The target is fungal profilin.

Target sequence: MSWQAYVDNNLVGTGKISKAAILGLQGGVWAASSGYTISPEEQKALTAGYVNSDGVQANGVRLGGQKFFCLQANKESIYGKKGGDGVVTAKCIQCILVGEYAAPTQPGEATKVVEGLADYLRGVGY

Starting binder sequence: SELAEMQLGVSQTYQALKRTIMRMKASGILSPEEAERHAKRLEDASQELWEKLNRRREEEEAAQ

Predicted starting complex, target first:
């Protein structure tokens, strides 16, 4: 399955994720849903947040030109919230999954989708 | 900057209190429903303060 197929089918296609991307840990967007642009600066800040969360906590989780209040930041997950909308990110072995959700989707629904794909990818070495 | 340090403080305080709420749930002091209600109220208040600081930062940057 291609990286774009993971984004389209396993993330956006669930109906729970409005915008999604897969980012390489060494930089670069492996795949992204239509119109979802994550700048090199945003990619770098997110990757850095997995090493030290101070930046994402102070400056927000910045993705697609949006700033999300950091709800959680640990070695495997960084989550953000902006009103009723939010973002779930999960760090795999070689990549980071990004999934934005919008009201009325509940955060737990989006988390289950993104973390489920992350668990699978980690299990096959990605 | 001072505004960024305040935002960091909001986020760190939020996460510390959320951990305590989850411990109270795990120990049976709060029901799952109570823990969710308190966590949601904490999240909303923290987000509001963080956003207010963020808007002030954007205003100061635009004035430069």
């Amino acid at each position: 399955m291609s990286w774009q197929a993971y984004v389209d089918n396993n993330l956006v296609g669930t109906g729970k994720i409005s915008k999604a991307a897969i980012l390489g840990l060494q930089g670069g967007v492996w795949a992204a849903s239509s119109g979802y642009t994550i700048s090199p600066e945003e990619q770098k800040a997110l990757t850095a947040g997995y090493v030290n969360s101070d930046g994402v906590q102070a400056n927000g989780v910045r993705l697609g030109g949006q700033k999300f209040f950091c709800l959680q930041a640990n070695k495997e997950s960084i989550y953000g919230k902006k009103g009723g909308d939010g973002v779930v990110t999960a760090k795999c072995i070689q990549c980071i999954l990004v999934g934005e959700y919008a009201a009325p989707t509940q955060p737990g629904e989006a988390t289950k989708v993104v973390e489920g794909l992350a668990d699978y990818l980690r299990g096959v070495g990605y | 900057s001072e505004l960024a340090e305040m935002q960091l403080g909001v986020s760190q305080t939020y996460q510390a209190l959320k951990r305590t709420i989850m411990r109270m749930k795990a120990s049976g002091i709060l029901s799952p429903e109570e823990a969710e209600r308190h966590a949601k109220r904490l999240e909303d208040a923290s987000q509001e303060l963080w956003e207010k600081l963020n808007r002030r930062r954007e205003e100061e940057e635009a004035a430069q």

All the structures and binding effects described here are computed predictions rather than measurements.

## Round 1: Q47Y+E58Q

The predicted outcome of Q47Y+E58Q is no real change in binding. On the binder's second helix, Gln47 lies against profilin's Phe69 and Lys81 and hydrogen-bonds to the Lys81 backbone. Tyrosine keeps both neighbours, reaches Lys82 and bonds to the Gly83 backbone instead. Meanwhile, neutralising binder Glu58 removes a salt bridge to profilin's Lys67. A gain may be cancelling a loss, though the pair cannot tell us that. The starting design remains the incumbent.

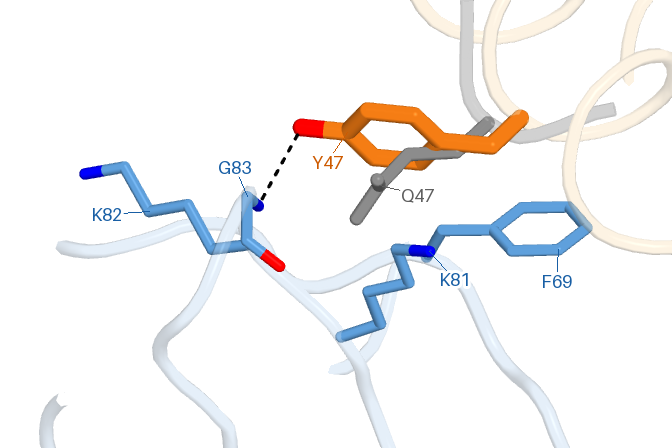
Q47Y beside profilin's Phe69, Lys81, Lys82 and Gly83, with the old side chain gray, the new one orange and target residues blue. Dashes in these pictures mark polar contacts in a single prediction; only those that persist from model to model count as bonds in the text.

## Round 2: T20I+D44E

Relative to the incumbent, T20I+D44E improves modelled binding. Neither position makes a lasting contact with profilin before or after, and binder Gln47 actually loses its bond to the target's Lys81 backbone, so the contacts do not explain the gain. Both new residues suit a helix better than the ones they replace, which might steady the binder's fold. Both swaps carry forward.

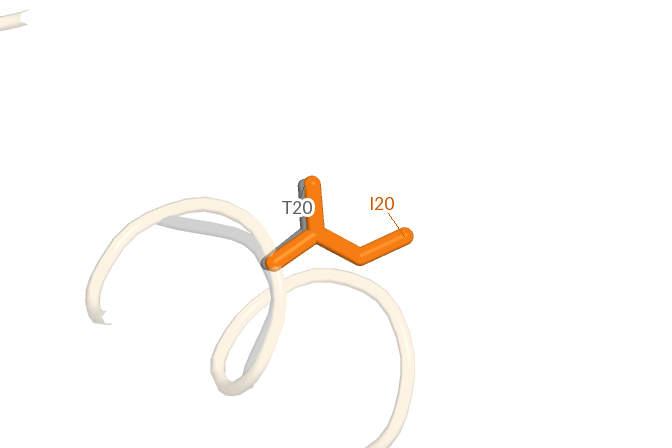
T20I on the binder's first helix, with no target residue near enough to draw.

## Round 3: S46A

For predicted binding, S46A is neutral. Binder Ser46 rests against the ring of profilin's Phe69, and alanine does the same. The hydroxyl therefore seems to add little, with a methyl group enough to make this contact. The incumbent keeps its serine.

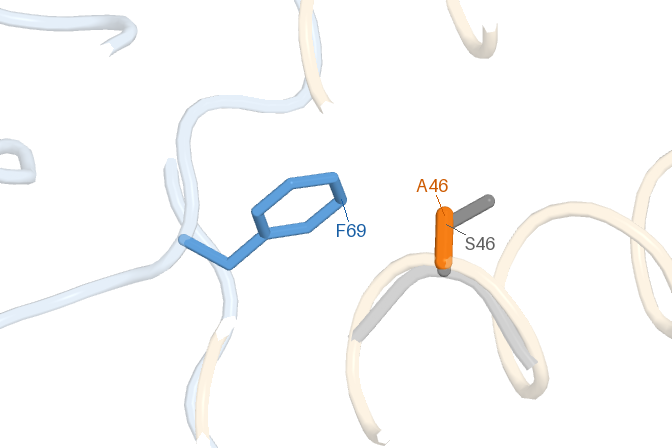
S46A next to profilin's Phe69.

## Round 4: Q15K

The computed outcome of Q15K is a loss of binding. Gln15, on the binder's first helix, leans on profilin's Leu71, whereas lysine leaves that residue and only grazes the target's Gln57 and Ala73. The swap probably gives up useful packing for a charge that finds no partner. It is dropped.

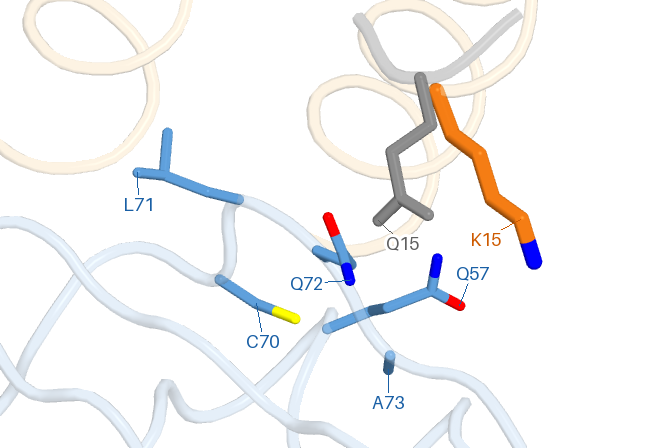
Q15K among profilin's Gln57, Cys70, Leu71, Gln72 and Ala73.

## Round 5: A4S+S11D

Against the incumbent, A4S+S11D sharply reduces predicted binding. The variant cannot be placed reliably on profilin, so we have only the old contacts to read. Binder Ala4 just brushes the target's Ala58, while binder Ser11 sits against Gln57 and hydrogen-bonds to the Cys70 backbone. I suspect the aspartate, since a carboxylate is costly to bury against backbone, but this round does not separate the swaps. Neither is kept.

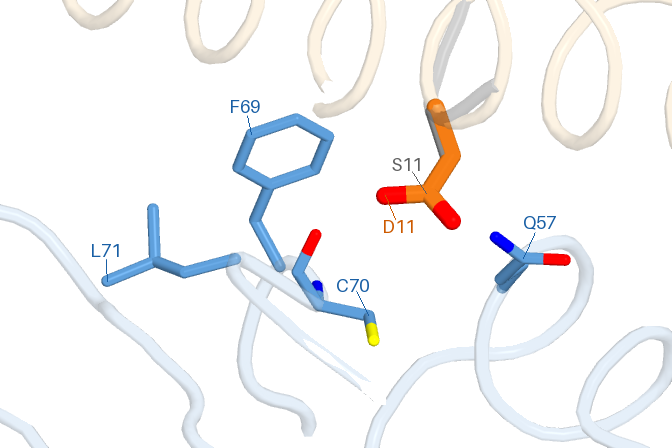
S11D laid onto the incumbent's pose, with profilin's Gln57, Phe69, Cys70 and Leu71.

## Round 6: Y14F

For modelled binding, Y14F is detrimental. Binder Tyr14 lies across profilin's Phe69 and Leu71, a hydrophobic patch on one strand, and phenylalanine touches the same residues. All that goes is a hydroxyl with no evident bonding partner on the target, so the contacts leave this loss unexplained. The incumbent stands.

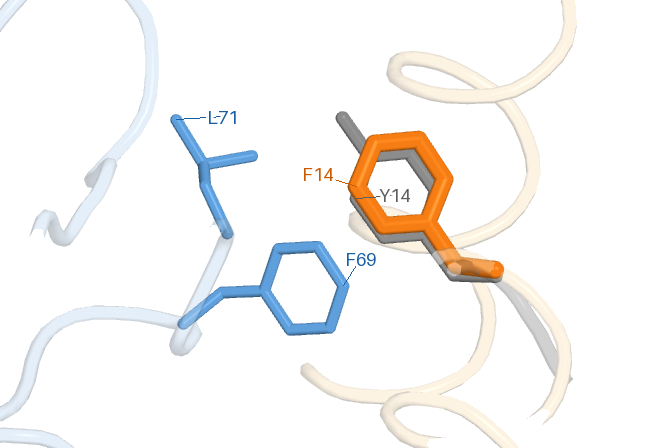
Y14F beside profilin's Phe69 and Leu71.

## Round 7: S11A

S11A results in a large predicted loss of binding. Alanine still touches profilin's Gln57 but cannot make serine's hydrogen bond to the Cys70 backbone. Nearby, binder Gln7 comes away from the target's Ala58, and binder Leu8 from Asp54 and Gln57. New contacts elsewhere, including a bond from binder Lys18 to profilin's Leu71 backbone, do not compensate. The serine hydroxyl appears to help seat the first helix, and it stays.

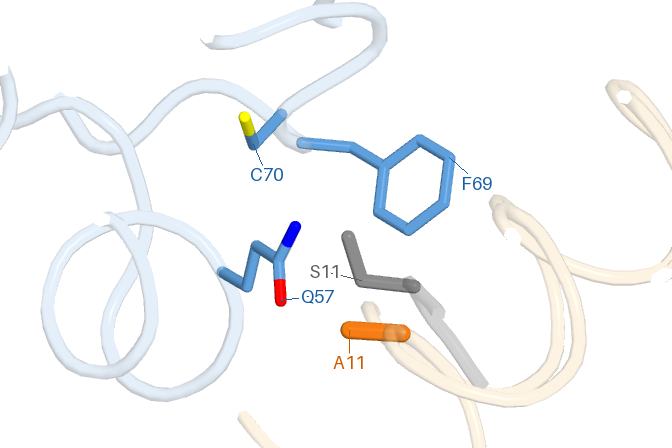
S11A with profilin's Gln57, Phe69 and Cys70.

## Round 8: Q7N+R57Y

Compared with the incumbent, Q7N+R57Y greatly weakens computed binding. The shorter Asn7 preserves the binder's contact with profilin's Ala58 and adds a bond to its backbone. Binder Arg57 hydrogen-bonds to the target's Asn59, despite the like charge of profilin's Arg62 nearby, but tyrosine finds no stable contact. Losing that bond is the more obvious suspect, although either swap could contribute. Both are discarded.

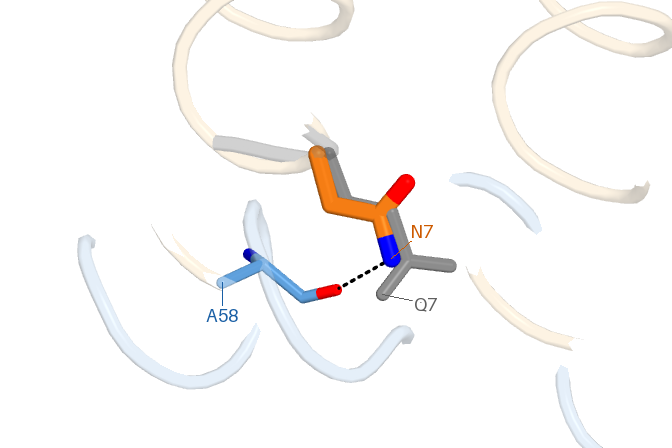
Q7N next to profilin's Ala58.

## Round 9: A4E+L8Y

A4E+L8Y is expected to be neutral for binding. Like the leucine before it, binder Tyr8 covers Asp54, Gln57 and Ala58 on a profilin helix, and it adds a hydrogen bond to Asp54. Binder Glu4 merely skims the target's Ala58 and Asn59. Further contacts appear along the first helix, with no net benefit; new polar contacts may only repay the cost of displacing water. The incumbent is unchanged.

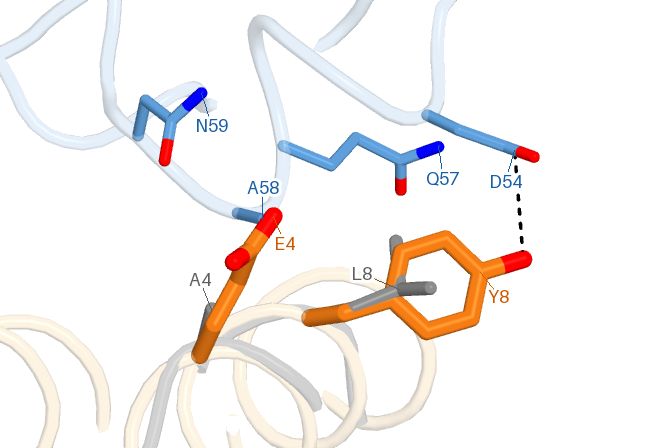
A4E+L8Y with profilin's Asp54, Gln57, Ala58 and Asn59.

## Round 10: Q47E

The predicted outcome of Q47E is a gain in binding. In the incumbent, Gln47 touches only profilin's Phe69. Glutamate holds that contact, settles against the target's Lys81 and Lys82, and hydrogen-bonds to the Gly83 backbone. The two side chains are almost the same size, so the likely advantage is a negative charge beside these lysines, together with a good acceptor for a backbone NH. This variant becomes the incumbent.

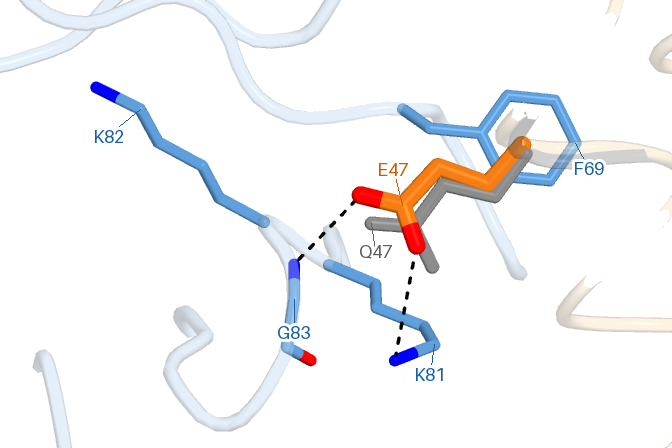
Q47E with profilin's Phe69, Lys81, Lys82 and Gly83.

## Round 11: Y14K+E43M

Y14K+E43M cuts modelled binding far below the incumbent's. Binder Lys14 bonds to the backbone of profilin's Cys70 and Leu71 but gives up the tyrosine's packing against Phe69 and Leu71. Binder Met43 still meets Leu71, while losing the glutamate's contact and salt bridge with the target's Lys81. Both swaps also make the binder more positive at a lysine-rich site, which may add to the damage. Neither carries forward.

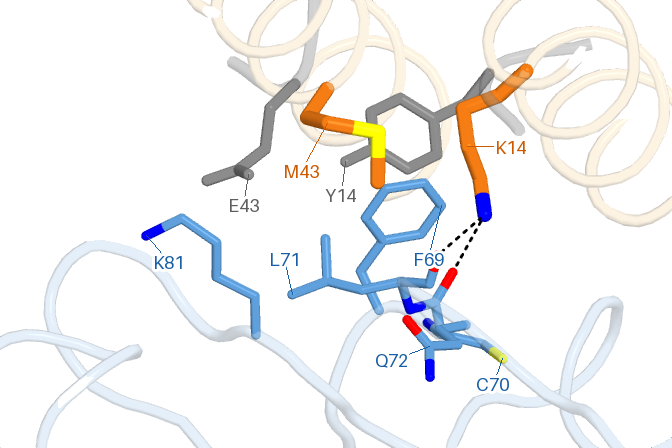
Y14K+E43M with profilin's Phe69, Cys70, Leu71, Gln72 and Lys81.

## Round 12: W50R+E58M

For predicted binding, W50R+E58M is severely detrimental. No trustworthy bound arrangement emerges. In the incumbent, Trp50 nestles against profilin's Asn59, Gly60 and Phe69 and hydrogen-bonds to the backbone at Gln57 and Ala58. Arginine can donate such bonds but is probably a poor substitute for the broad indole ring. Methionine also cannot form binder Glu58's salt bridge to the target's Lys67, so the blame may be shared. The incumbent stays.

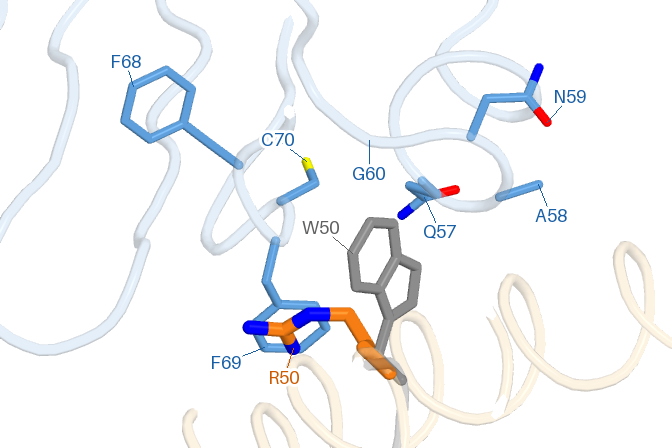
W50R laid onto the incumbent's pose, with profilin's Gln57 to Gly60 and Phe68 to Cys70.

## Round 13: Y14W+E47N

The computed outcome of Y14W+E47N is a large loss of binding. Binder Trp14 keeps the contacts with profilin's Phe69 and Leu71 and adds a bond to the Leu71 backbone. Binder Asn47, shorter and uncharged, retains Phe69 but lets go of the target's Lys81, Lys82 and Gly83. That undoes the contacts gained in round 10 and plausibly explains some of the loss, though the bulky tryptophan may hurt too. Both are dropped.

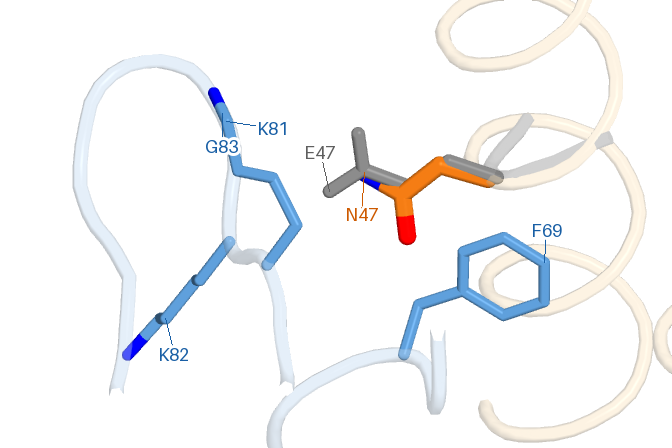
E47N with profilin's Phe69, Lys81, Lys82 and Gly83.

## Round 14: Y14A+S46A

Relative to the incumbent, Y14A+S46A improves predicted binding. Binder Ala14 hardly reaches profilin's Phe69, while Ala46 rests on it as serine did. The new contacts come from neighbours: binder Gln15 meets the target's Gln72 and bonds to the Ala73 backbone, and binder Lys18 bonds to the Leu71 backbone. Binder Glu43, however, loses its salt bridge to profilin's Lys81.

Since S46A alone was neutral on an earlier incumbent, removing the ring is the likelier cause, perhaps by letting the first helix settle closer to the target's strand. Both swaps enter the new incumbent.

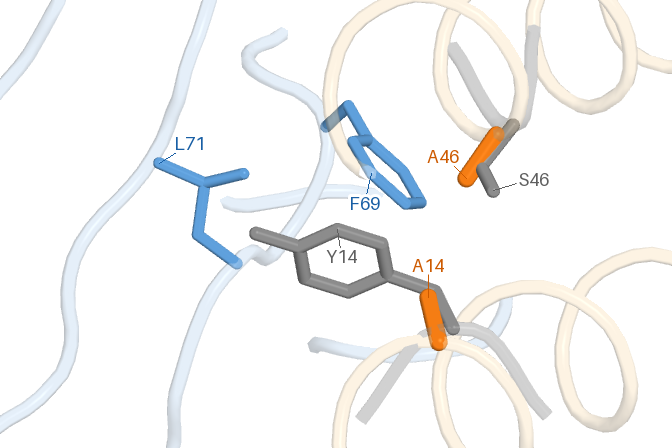
Y14A+S46A beside profilin's Phe69 and Leu71.

## Round 15: E58R

For computed binding, E58R is detrimental. The binder's salt bridge to profilin's Lys67 gives way to a positive charge next to that lysine, so repulsion is the natural reading. Farther away, binder Gln15 loses a hydrogen bond to the target's Gln57, and binder Lys18 its bond to the Leu71 backbone. Glu58 is retained.

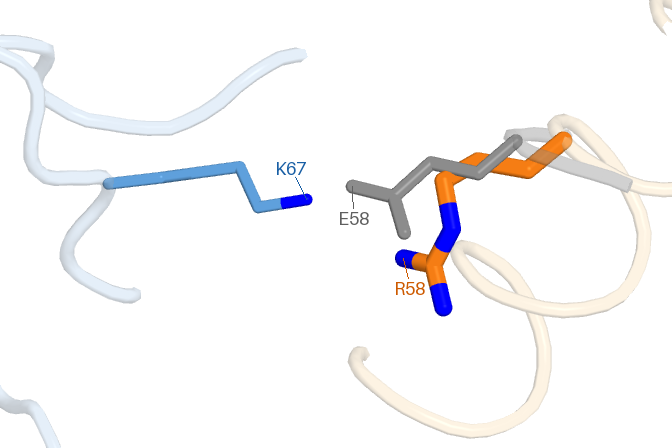
E58R next to profilin's Lys67.

## Round 16: A4S

A4S brings no real change in predicted binding. Alanine and serine alike make only glancing contact with profilin's Ala58, and the incumbent keeps alanine. Although the background has changed since round 5, this result strengthens the suspicion that S11D caused the loss there.

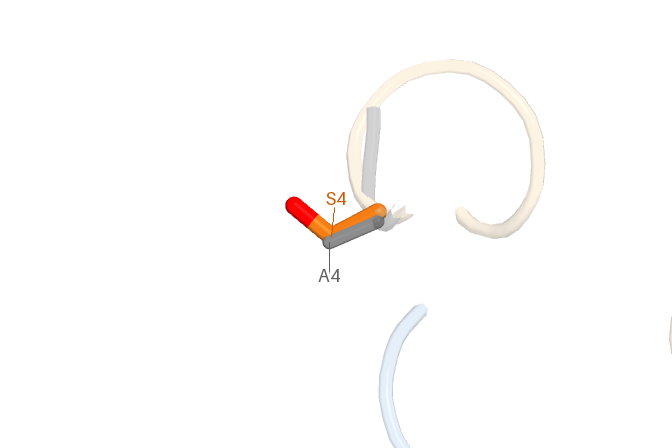
A4S on the binder's first helix, with no target residue close enough to show.

## Round 17: E44D+N54R

Against the incumbent, E44D+N54R reduces modelled binding. Binder Asp44 gains a salt bridge to profilin's Lys81, which Glu44 scarcely reached. Binder Asn54, however, had a hydrogen bond to the target's Lys67, and arginine instead presses a like charge against it. The same Gln15 and Lys18 bonds disappear from the binder as in round 15. That parallel suggests repulsion, but E44D also reverses part of round 2 and cannot be cleared. Neither is kept.

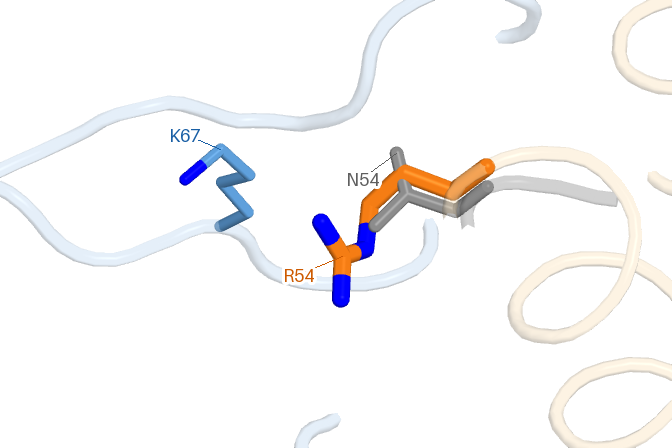
N54R beside profilin's Lys67.

## Round 18: S11N+E58Q

For predicted binding, S11N+E58Q is strongly detrimental. Binder Asn11 keeps the bond to profilin's Cys70 backbone and adds one to Gln57, yet binder Val10 loses the target's Phe69, and binder Gln15 loses Gln57 and Leu71. The larger side chain may be wedging the helix away. Binder Gln58 also forfeits the salt bridge to profilin's Lys67, but that swap was tolerated alongside Q47Y, so I lean toward asparagine as the main cause. The incumbent stands.

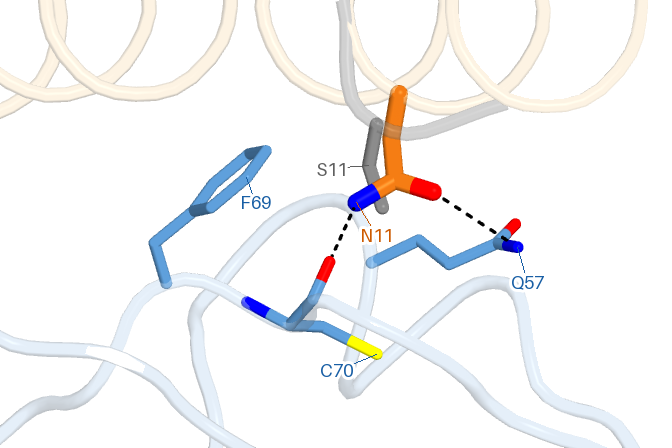
S11N with profilin's Gln57, Phe69 and Cys70.

## The final design

The best design is the incumbent from round 14, carrying Y14A+T20I+D44E+S46A+Q47E. It is predicted to bind far better than the start, with a confidently modelled interface.

Final binder sequence: SELAEMQLGVSQTAQALKRIIMRMKASGILSPEEAERHAKRLEEAAEELWEKLNRRREEEEAAQ

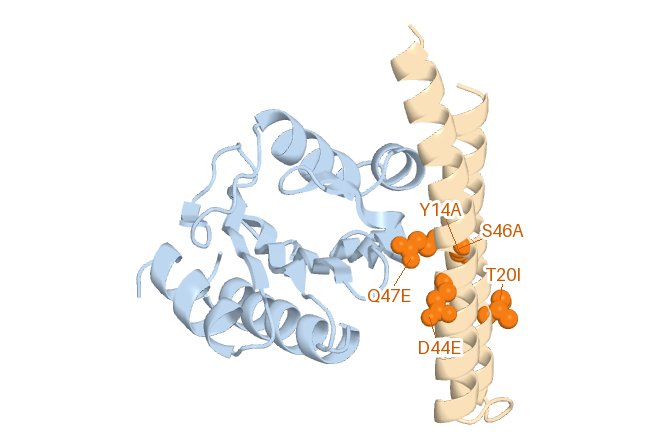
The final complex, with profilin pale blue, the binder pale orange and the side chains that differ from the start as orange spheres.

## What profilin wants from a binder

The predictions favor two helices that cover profilin's Phe69 and Leu71 and hydrogen-bond to the exposed backbone around them. On the binder's first helix, position 11 wants serine, apparently because it is both small and able to bond to the target's Cys70. Alanine there is very costly, as are the pairs containing aspartate or asparagine. Binder position 15 prefers glutamine to lysine. Position 14 does best as alanine, tested together with Ala46, which seems to let binder Gln15 and Lys18 reach the target's backbone. Binder Gln7 and Leu8 cover the area around profilin's Ala58, while position 4 looks tolerant.

On the second helix, the predictions favor acidic or neutral polar side chains facing profilin's lysines. The clearest case is binder Glu47 beside the target's Lys81 and Lys82, with binder Glu43 also against Lys81, and Asn54 and Glu58 facing Lys67. A small residue suffices at binder position 46. Binder Trp50 and Arg57, both near profilin's Asn59, look worth keeping, although each was replaced only in a pair. Binder Ile20 and Glu44 help as a pair with almost no target contact.

Avoid positive charge near profilin's Lys67, and avoid trading away the fit around binder Ser11. An extra hydrogen bond is not enough to justify a swap: several variants make one with no gain in predicted binding.